# Designing a nanobody against a YbjN domain protein

The site on this YbjN domain-containing protein from Oxalobacteraceae poses a mixed chemical problem. Hydrophobic side chains on a β-sheet lie beside a loop rich in aspartate and serine, so a binder has to cover greasy surface while supplying partners for nearby polar groups.

Target sequence: MDANLFTQSETNGLQMRDVSLFDDGSGGSCTLHVQTSPFQAQVVFFFDDPSLSAFVEQLKGLENTLEGQARLGNTYEDPYIRFVGNGMGHVIVDGVLQVSGDHMQRLEFEFRTDQTALGPFIQGLLEVAESNKL

Starting nanobody: DVQLVESGGGVVQPGGSLRLSCVASGYSGIFAIMGWYRQAPGKEREKVAHITDEGYTAYADSAKGRFTISRDESKNTVYLQMNSLRPEDTAAYYCRASTQIGAIEYWGQGTLVTVSS

Predicted starting complex, target first:
């Protein structure tokens, strides 16, 4: 099950692929791909705050009011992704992808889209939630 | 080169048990996720279960309560304990592993499980 944020620009976008929720309700995982010219990254992204359902509700609120934010990641920690509305139909998508190991890798990104990109993304996430019995 | 090698498949009667193993080699890191998929004749491949490097699990509905996924301390071997097997569990079972950086996926060649009287 996939959720895709396609922008009108071929140089920017965000995809959550193979979204799966843990059985204990603690969170989930996906393959996260971010294209933000001139960079792109693909990582396994783990998330536990807020619940996927709560994140979807924040996105719906943003889509309806054009204000507020929606954030998915970990409490007080990187990595995360975030959507911020400006009240006028523009949405800033930003986040931090971070992987620690022998060598740390970190990408901080930001790009702009608009509220029309949110509908398909929200629908993809709702289908995931129904499949995983959130 | 990364290789995933499954073992433990075989023929078993309904209600029986099998334990599948998958050993990964040729990768110096720890896979972020390892898991099992299966494909029955004439059907599409489906997820059975996966486990993360921190031990979090997810199961398909068809596997819950009967199958248990686990990972050894080295994190390069994943197991699937399959209990209360049914004829509909008959399939080729494939191991999958994903890297954290790049989310690169590797697949094993599969091991056959046949549940029949």
């Amino acid at each position: 099950m996939d959720a895709n944020l396609f922008t009108q620009s071929e140089t920017n976008g965000l995809q959550m692929r193979d979204v799966s929720l843990f059985d204990d309700g603690s969170g989930g995982s996906c393959t996260l791909h971010v294209q933000t010219s001139p960079f792109q990254a693909q990582v396994v992204f783990f998330f536990d705050d807020p619940s996927l359902s709560a994140f979807v509700e924040q996105l719906k609120g943003l889509e309806n009011t054009l204000e507020g934010q929606a954030r998915l990641g970990n409490t007080y920690e990187d990595p995360y992704i975030r959507f911020v509305g400006n009240g006028m139909g523009h949405v800033i998508v930003d986040g931090v992808l971070q992987v620690s190991g022998d060598h740390m890798q970190r990408l901080e990104f930001e790009f702009r889209t608009d509220q029309t990109a949110l509908g398909p993304f929200i629908q993809g996430l709702l289908e995931v939630a129904e499949s995983n019995k959130l | 080169d990364v290789q995933l090698v499954e073992s433990g498949g075989g023929v078993v009667q309904p209600g029986g048990s099998l334990r599948l193993s998958c050993v990964a080699s040729g990768y110096s890191g720890i896979f972020a996720i390892m898991g099992w998929y299966r494909q029955a004749p004439g059907k599409e491949r489906e997820k059975v279960a996966h486990i993360t490097d921190e031990g979090y699990t997810a199961y398909a509905d068809s596997a819950k309560g009967r199958f248990t996924i686990s990972r050894d301390e080295s994190k390069n071997t994943v197991y699937l304990q399959m209990n209360s097997l049914r004829p509909e569990d008959t399939a080729a079972y494939y191991c999958r592993a994903s890297t954290q950086i790049g989310a690169i996926e590797y697949w094993g060649q599969g091991t056959l499980v046949t549940v029949s009287s």

All structures and binding outcomes here come from computer prediction, and none is a measurement. Residues are numbered sequentially along each chain, without an antibody numbering scheme, and every substitution is in the nanobody.

At the start, CDR1 rests on the target's Val44 and Phe46, CDR2 follows the loop carrying target Phe22 and Asp23, and CDR3 forms backbone hydrogen bonds with target Gln42 and Val44.

## The CDR2 tip and the sheet face

The first design, Y56R, replaces a CDR2 tyrosine that lies against target Phe22. Predicted affinity is much higher, and this becomes the best design so far. Arg56 keeps the Phe22 contact and hydrogen-bonds to target Ser26, including its backbone. A flexible chain may fit beside this acidic loop better than a rigid ring, though the new bonds need not explain the gain.

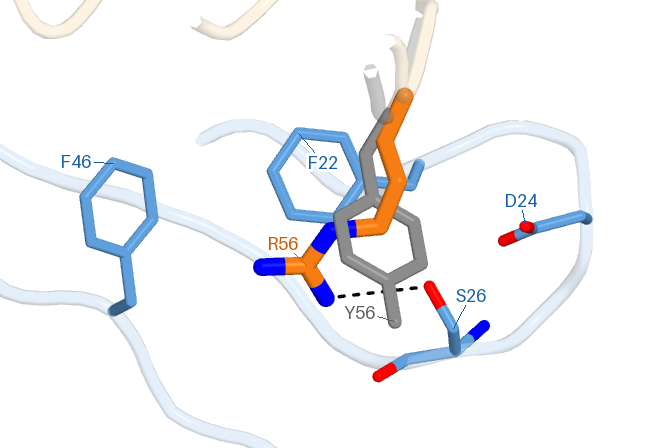
Y56R near target Phe22, Asp24 and Ser26, with the old side chain gray, the new one orange and target residues blue. These views use one predicted model apiece and draw its polar contacts as dashes; the text counts only contacts that most of the models share.

A32L+S98P changes Ala32 in CDR1, which touches target Val44 and Phe46, and Ser98 in CDR3, which only grazes Val44. The pair lowers predicted affinity. Leu32 keeps both contacts and Pro98 settles on Val44, but binder Gln100 loses its backbone bond to Val44, Ala103 leaves target Thr31, and Arg56 releases the Ser26 backbone. Proline may distort CDR3, although neither substitution is tested alone.

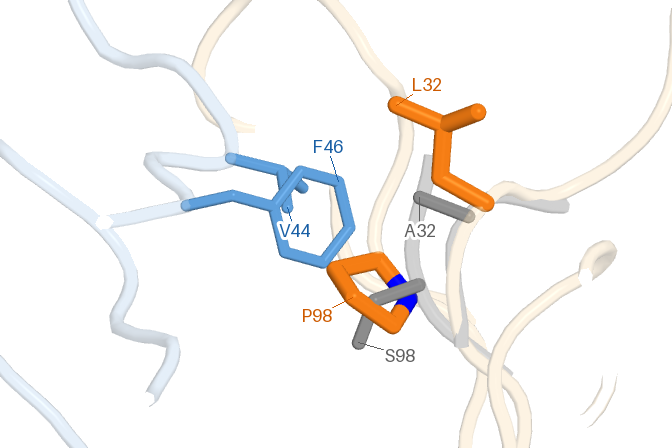
A32L+S98P beside target Val44 and Phe46.

G102S adds a side chain to a CDR3 glycine whose backbone hydrogen-bonds to target Gln42. Predicted affinity is lower. Those bonds survive, and binder Gln100 even gains one to the target's Val44 backbone, so the contacts do not explain the loss. The loop may need a backbone shape that glycine adopts most easily.

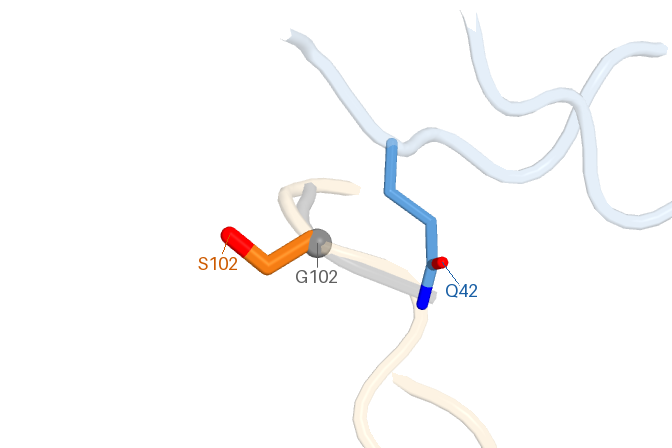
G102S next to target Gln42.

## The CDR2 strand and the flanking loops

In T57D+A58G, the affected residues are Thr57, which pairs backbone to backbone with target Asp23, and Ala58, which skims target Ser20 through Asp23. Predicted affinity falls sharply, and no reliable complex emerges. A carboxylate beside Asp23 could be repelled, and glycine could loosen the strand.

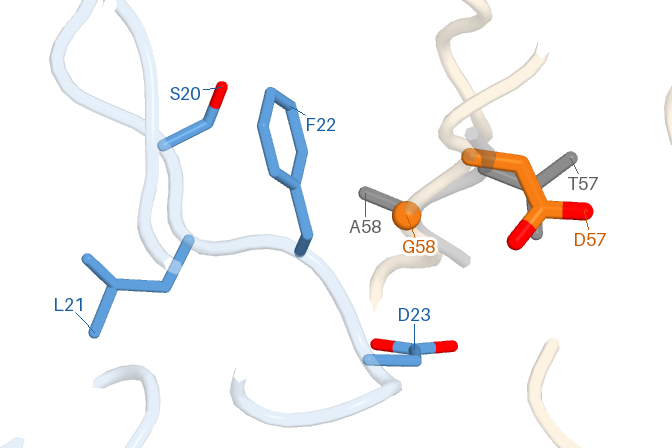
T57D+A58G along target Ser20, Leu21, Phe22 and Asp23.

I33L+R56Y+A58S alters Ile33, which sits on target Val44 and Phe46, Arg56, which meets Phe22 and Ser26, and the lightly engaged Ala58. The result is lower predicted affinity. Ser58 bonds to the target's Leu21 backbone, but Leu33 loses Phe46, and Tyr56 touches Phe22 and Ser26 without hydrogen bonding. Restoring tyrosine probably contributes, given the first design.

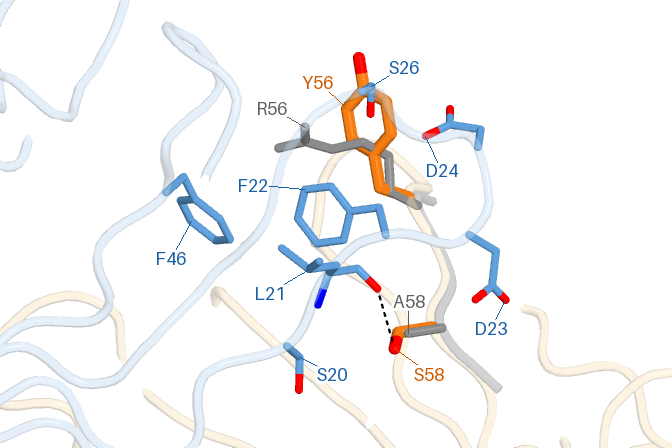
R56Y and A58S near target Leu21, Phe22 and Ser26.

A103I enlarges a CDR3 alanine nestled against target Thr31, Gln42 and Val43. Predicted affinity is far lower, with no dependable placement of the nanobody. The space probably has room for little more than a methyl group.

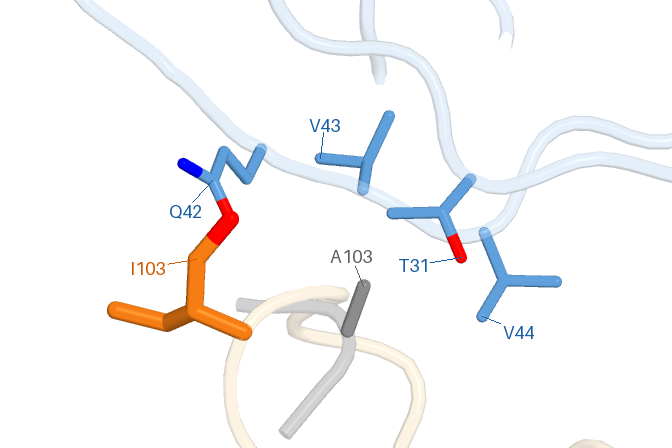
A103I among target Thr31, Gln42, Val43 and Val44.

I30R puts a charge on a CDR1 position that has no consistent target contact. Predicted affinity is essentially unchanged, and the substitution is not kept. Arg30 finds no steady partner either, which likely explains the indifference. Elsewhere, binder Lys64 regains a salt bridge to target Asp23 seen in the starting design.

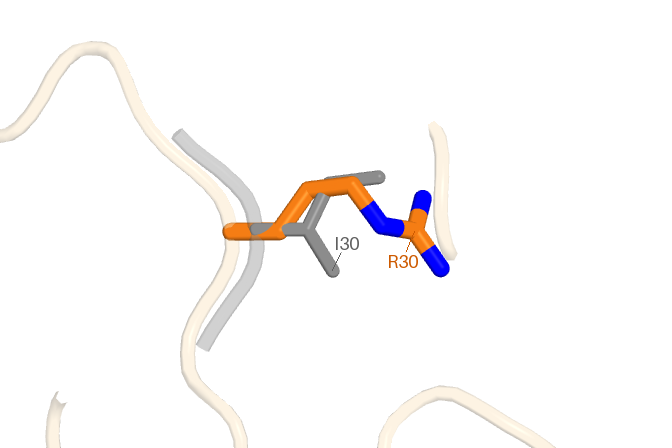
I30R, with no target residue close enough to draw.

A58N+Y59L replaces Ala58, at the fringe of the target loop, and Tyr59, whose backbone bonds to target Asp23. Predicted affinity is higher, so both substitutions join Y56R in the best design so far. Asn58 bonds to the target's Leu21 backbone, while Leu59 preserves the Asp23 bond, which needs no aromatic ring. Binder His50 and Thr57 also gain hydrogen bonds, to target Ser20 and Asp23 respectively. The pair seems to seat CDR2 more closely along the loop.

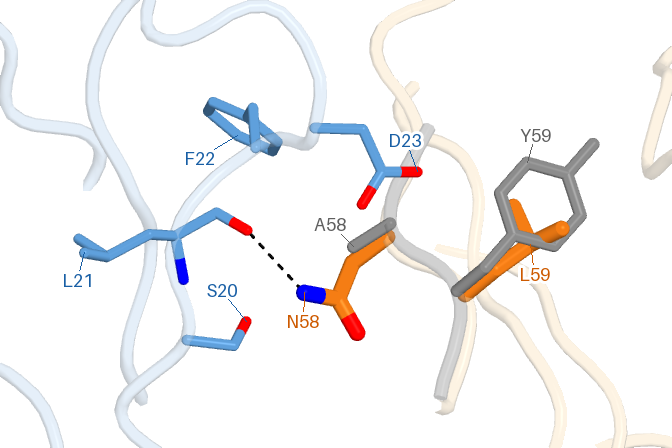
A58N+Y59L along target Ser20, Leu21, Phe22 and Asp23.

## CDR3 and the Asp23 contact

Q100V+G102T changes both CDR3 residues that pair with the target backbone: Gln100, which bonds to Val44 and touches Val44 and Val99, and Gly102, which bonds to Gln42. A large drop in predicted affinity follows, and the binding geometry becomes uncertain. Both replacements branch at the β-carbon, which may restrict the loop's shape.

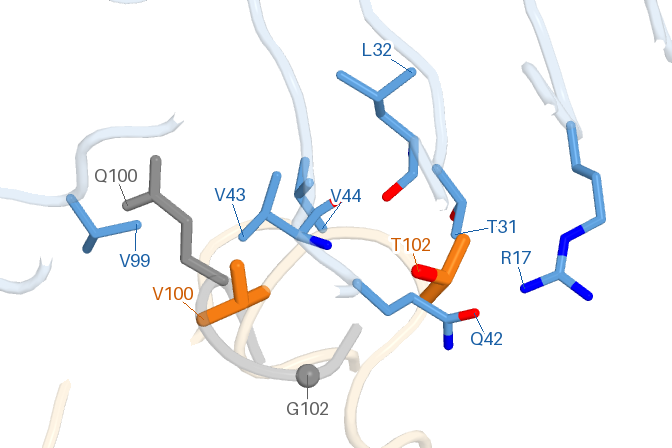
Q100V+G102T laid onto the earlier design's pose, near target Gln42, Val44 and Val99.

G102S returns, now alongside the revised CDR2, at the glycine bonded to target Gln42. Once again predicted affinity is lower. As before, the Gln42 bonds persist and binder Gln100 adds one to target Val44. The repeat suggests a preference for glycine itself.

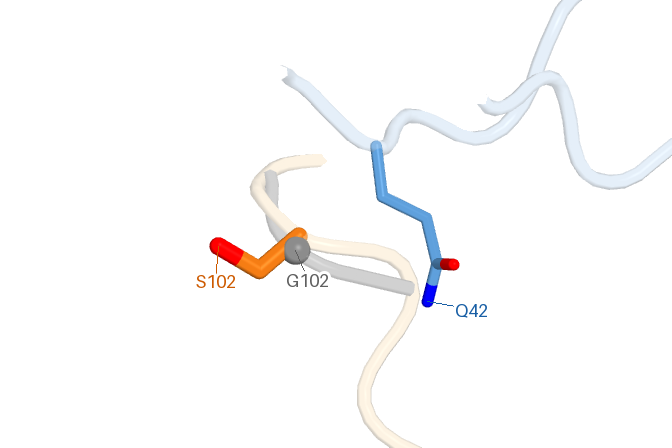
G102S beside target Gln42.

T57V+T99N removes the hydroxyl of Thr57, which now bonds to target Asp23 through both backbone and side chain, and replaces Thr99, which merely brushes target Val44. This design has much lower predicted affinity and no trustworthy docked structure. Valine cannot donate the side-chain bond, but Asn99 could equally be disturbing CDR3.

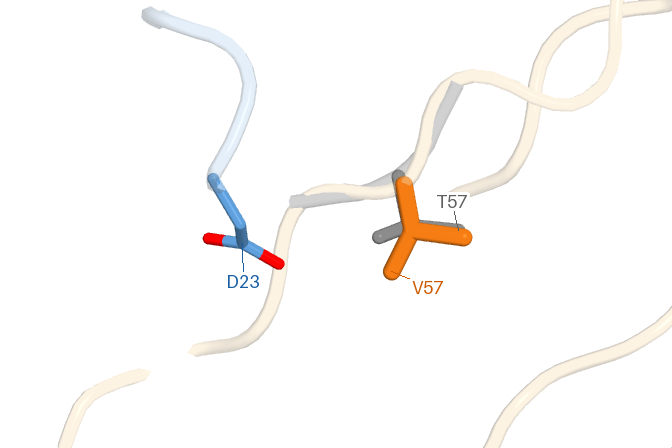
T57V laid onto the earlier design's pose, beside target Asp23.

A103M places a long, unbranched chain where alanine meets target Thr31, Gln42 and Val43. Predicted affinity drops steeply, and the model settles on no convincing complex. Since flexible methionine fares as poorly as isoleucine, size is the likely obstacle.

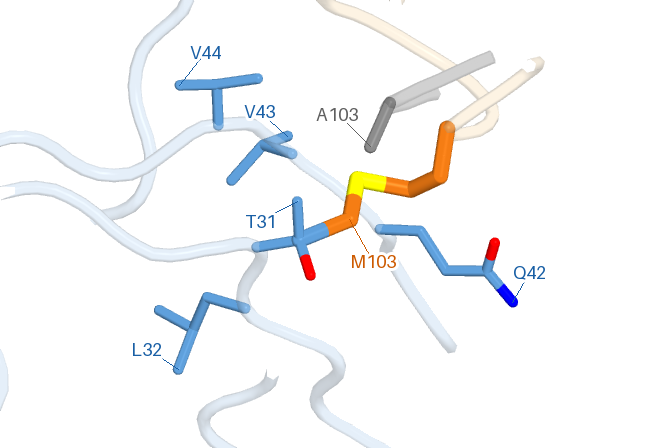
A103M among target Thr31, Gln42, Val43 and Val44.

## Around Phe22 and the sheet face

R56L replaces an arginine that, in the best design so far, touches only target Phe22. Predicted affinity stays about level, and arginine is retained. Leu56 makes the same contact. This suggests that, at this stage, non-aromatic packing on Phe22 matters more than charge or a bond to Ser26.

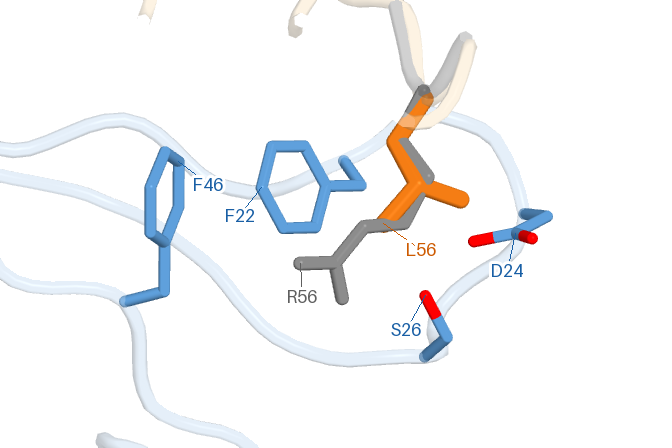
R56L near target Phe22, Asp24 and Ser26.

T52N+R56Y+L59Y changes Thr52, which contacts target Phe22 and Phe46, and restores tyrosines in place of Arg56 on Phe22 and Leu59 at Asp23. Predicted affinity is far lower, and the nanobody has no well-defined position. Polar asparagine may suit the two phenylalanines poorly, but the design also reverses earlier substitutions, so the cause is unresolved.

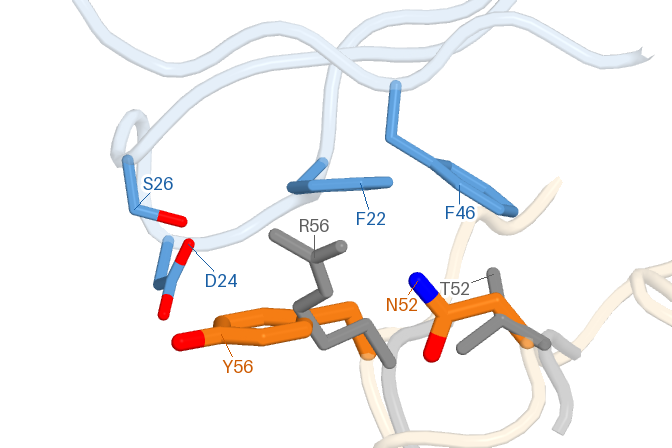
T52N and R56Y near target Phe22, Ser26 and Phe46.

A32L+H50M+T57Y changes Ala32 on target Val44 and Phe46, His50, bonded to target Ser20, and Thr57, bonded to target Asp23. Together they give higher predicted affinity, and all are carried forward. Leu32 keeps alanine's partners, Met50 covers Ser20 and Phe22, and Tyr57 lies against Asp23 with its backbone bond intact. Binder Lys47 now bonds to Ser20, and Asn58 to Asp23.

CDR3 also shifts. It loses its backbone-to-backbone bonds with target Val44 and Gln42 and the contact between binder Ile101 and target Val99, while Gln100 gains a bond to the target's Ser100 backbone. Better coverage of hydrophobic surface may outweigh those losses, though no single substitution can be credited. Evidently Leu32 can be accommodated, and the Thr57 hydroxyl is dispensable in this setting.

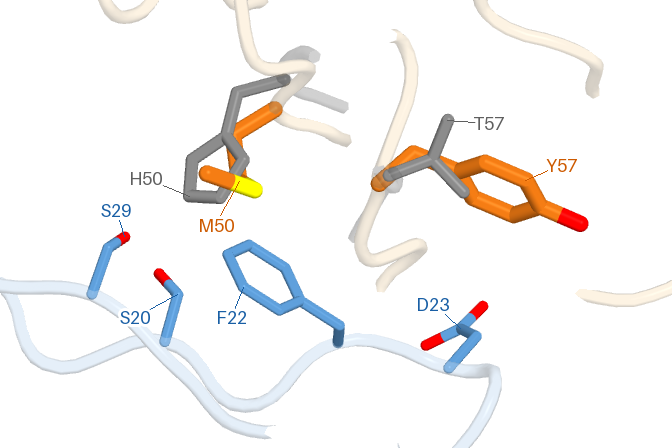
H50M and T57Y near target Ser20, Phe22 and Asp23.

L32I+G102K+A103F alters Leu32 on target Val44 and Phe46, plus Gly102 and Ala103, whose backbones both bond to target Gln42. Ala103 also rests on Gln42, Val43 and Val44. Predicted affinity is much lower. Ile32 retains its contacts, but Lys102 has no stable partner, Phe103 touches only target Thr31 and Gln42, and binder Gln100 loses target Ser100. Bulk probably pushes CDR3 off the sheet, consistent with earlier substitutions here.

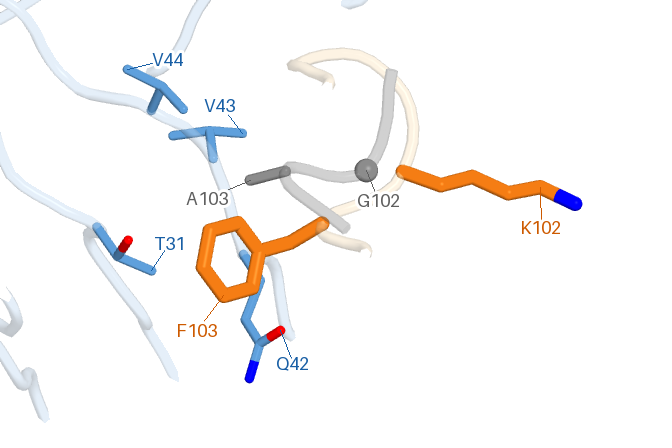
G102K and A103F near target Thr31, Gln42, Val43 and Val44.

## The assembled interface

The best design overall carries A32L+H50M+Y56R+T57Y+A58N+Y59L. Its predicted affinity is much higher than that of the starting nanobody, and its modelled interface is moderately confident.

Final nanobody: DVQLVESGGGVVQPGGSLRLSCVASGYSGIFLIMGWYRQAPGKEREKVAMITDEGRYNLADSAKGRFTISRDESKNTVYLQMNSLRPEDTAAYYCRASTQIGAIEYWGQGTLVTVSS

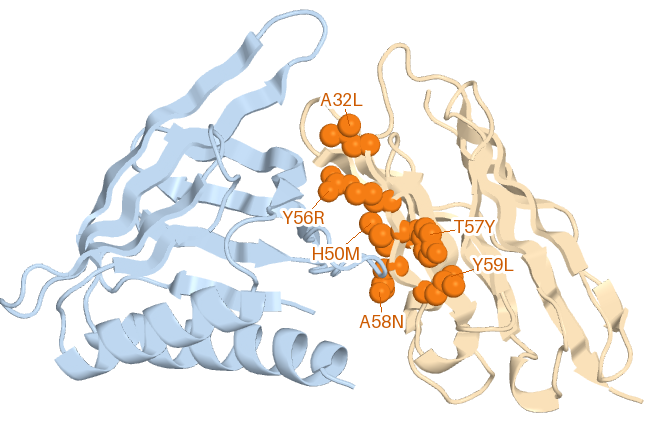
The final complex, with the target pale blue, the nanobody pale orange and side chains that differ from the start as orange spheres.

The predictions favor hydrophobic cover for the target's Phe22, Val44 and Phe46, supplied by binder Leu32, Ile33, Met50 and the methyl-bearing Thr52. At binder position 56, arginine outperforms tyrosine and leucine does about as well as arginine. Along the acidic loop, they favor backbone bonds from binder positions 57 and 59 to target Asp23, with a small polar side chain such as Asn58 reaching the target's Leu21 backbone and Asp23. In CDR3, they favor keeping Gly102 and Ala103 small beside target Gln42, with Gln100 available for hydrogen bonding and Arg96 paired with target Asp18.

The clearest things to avoid are a side chain at binder position 102, bulk at 103 and tyrosine at 56. Aspartate at 57, proline at 98 and asparagine at 52 are also suspect, though each appears only alongside other substitutions.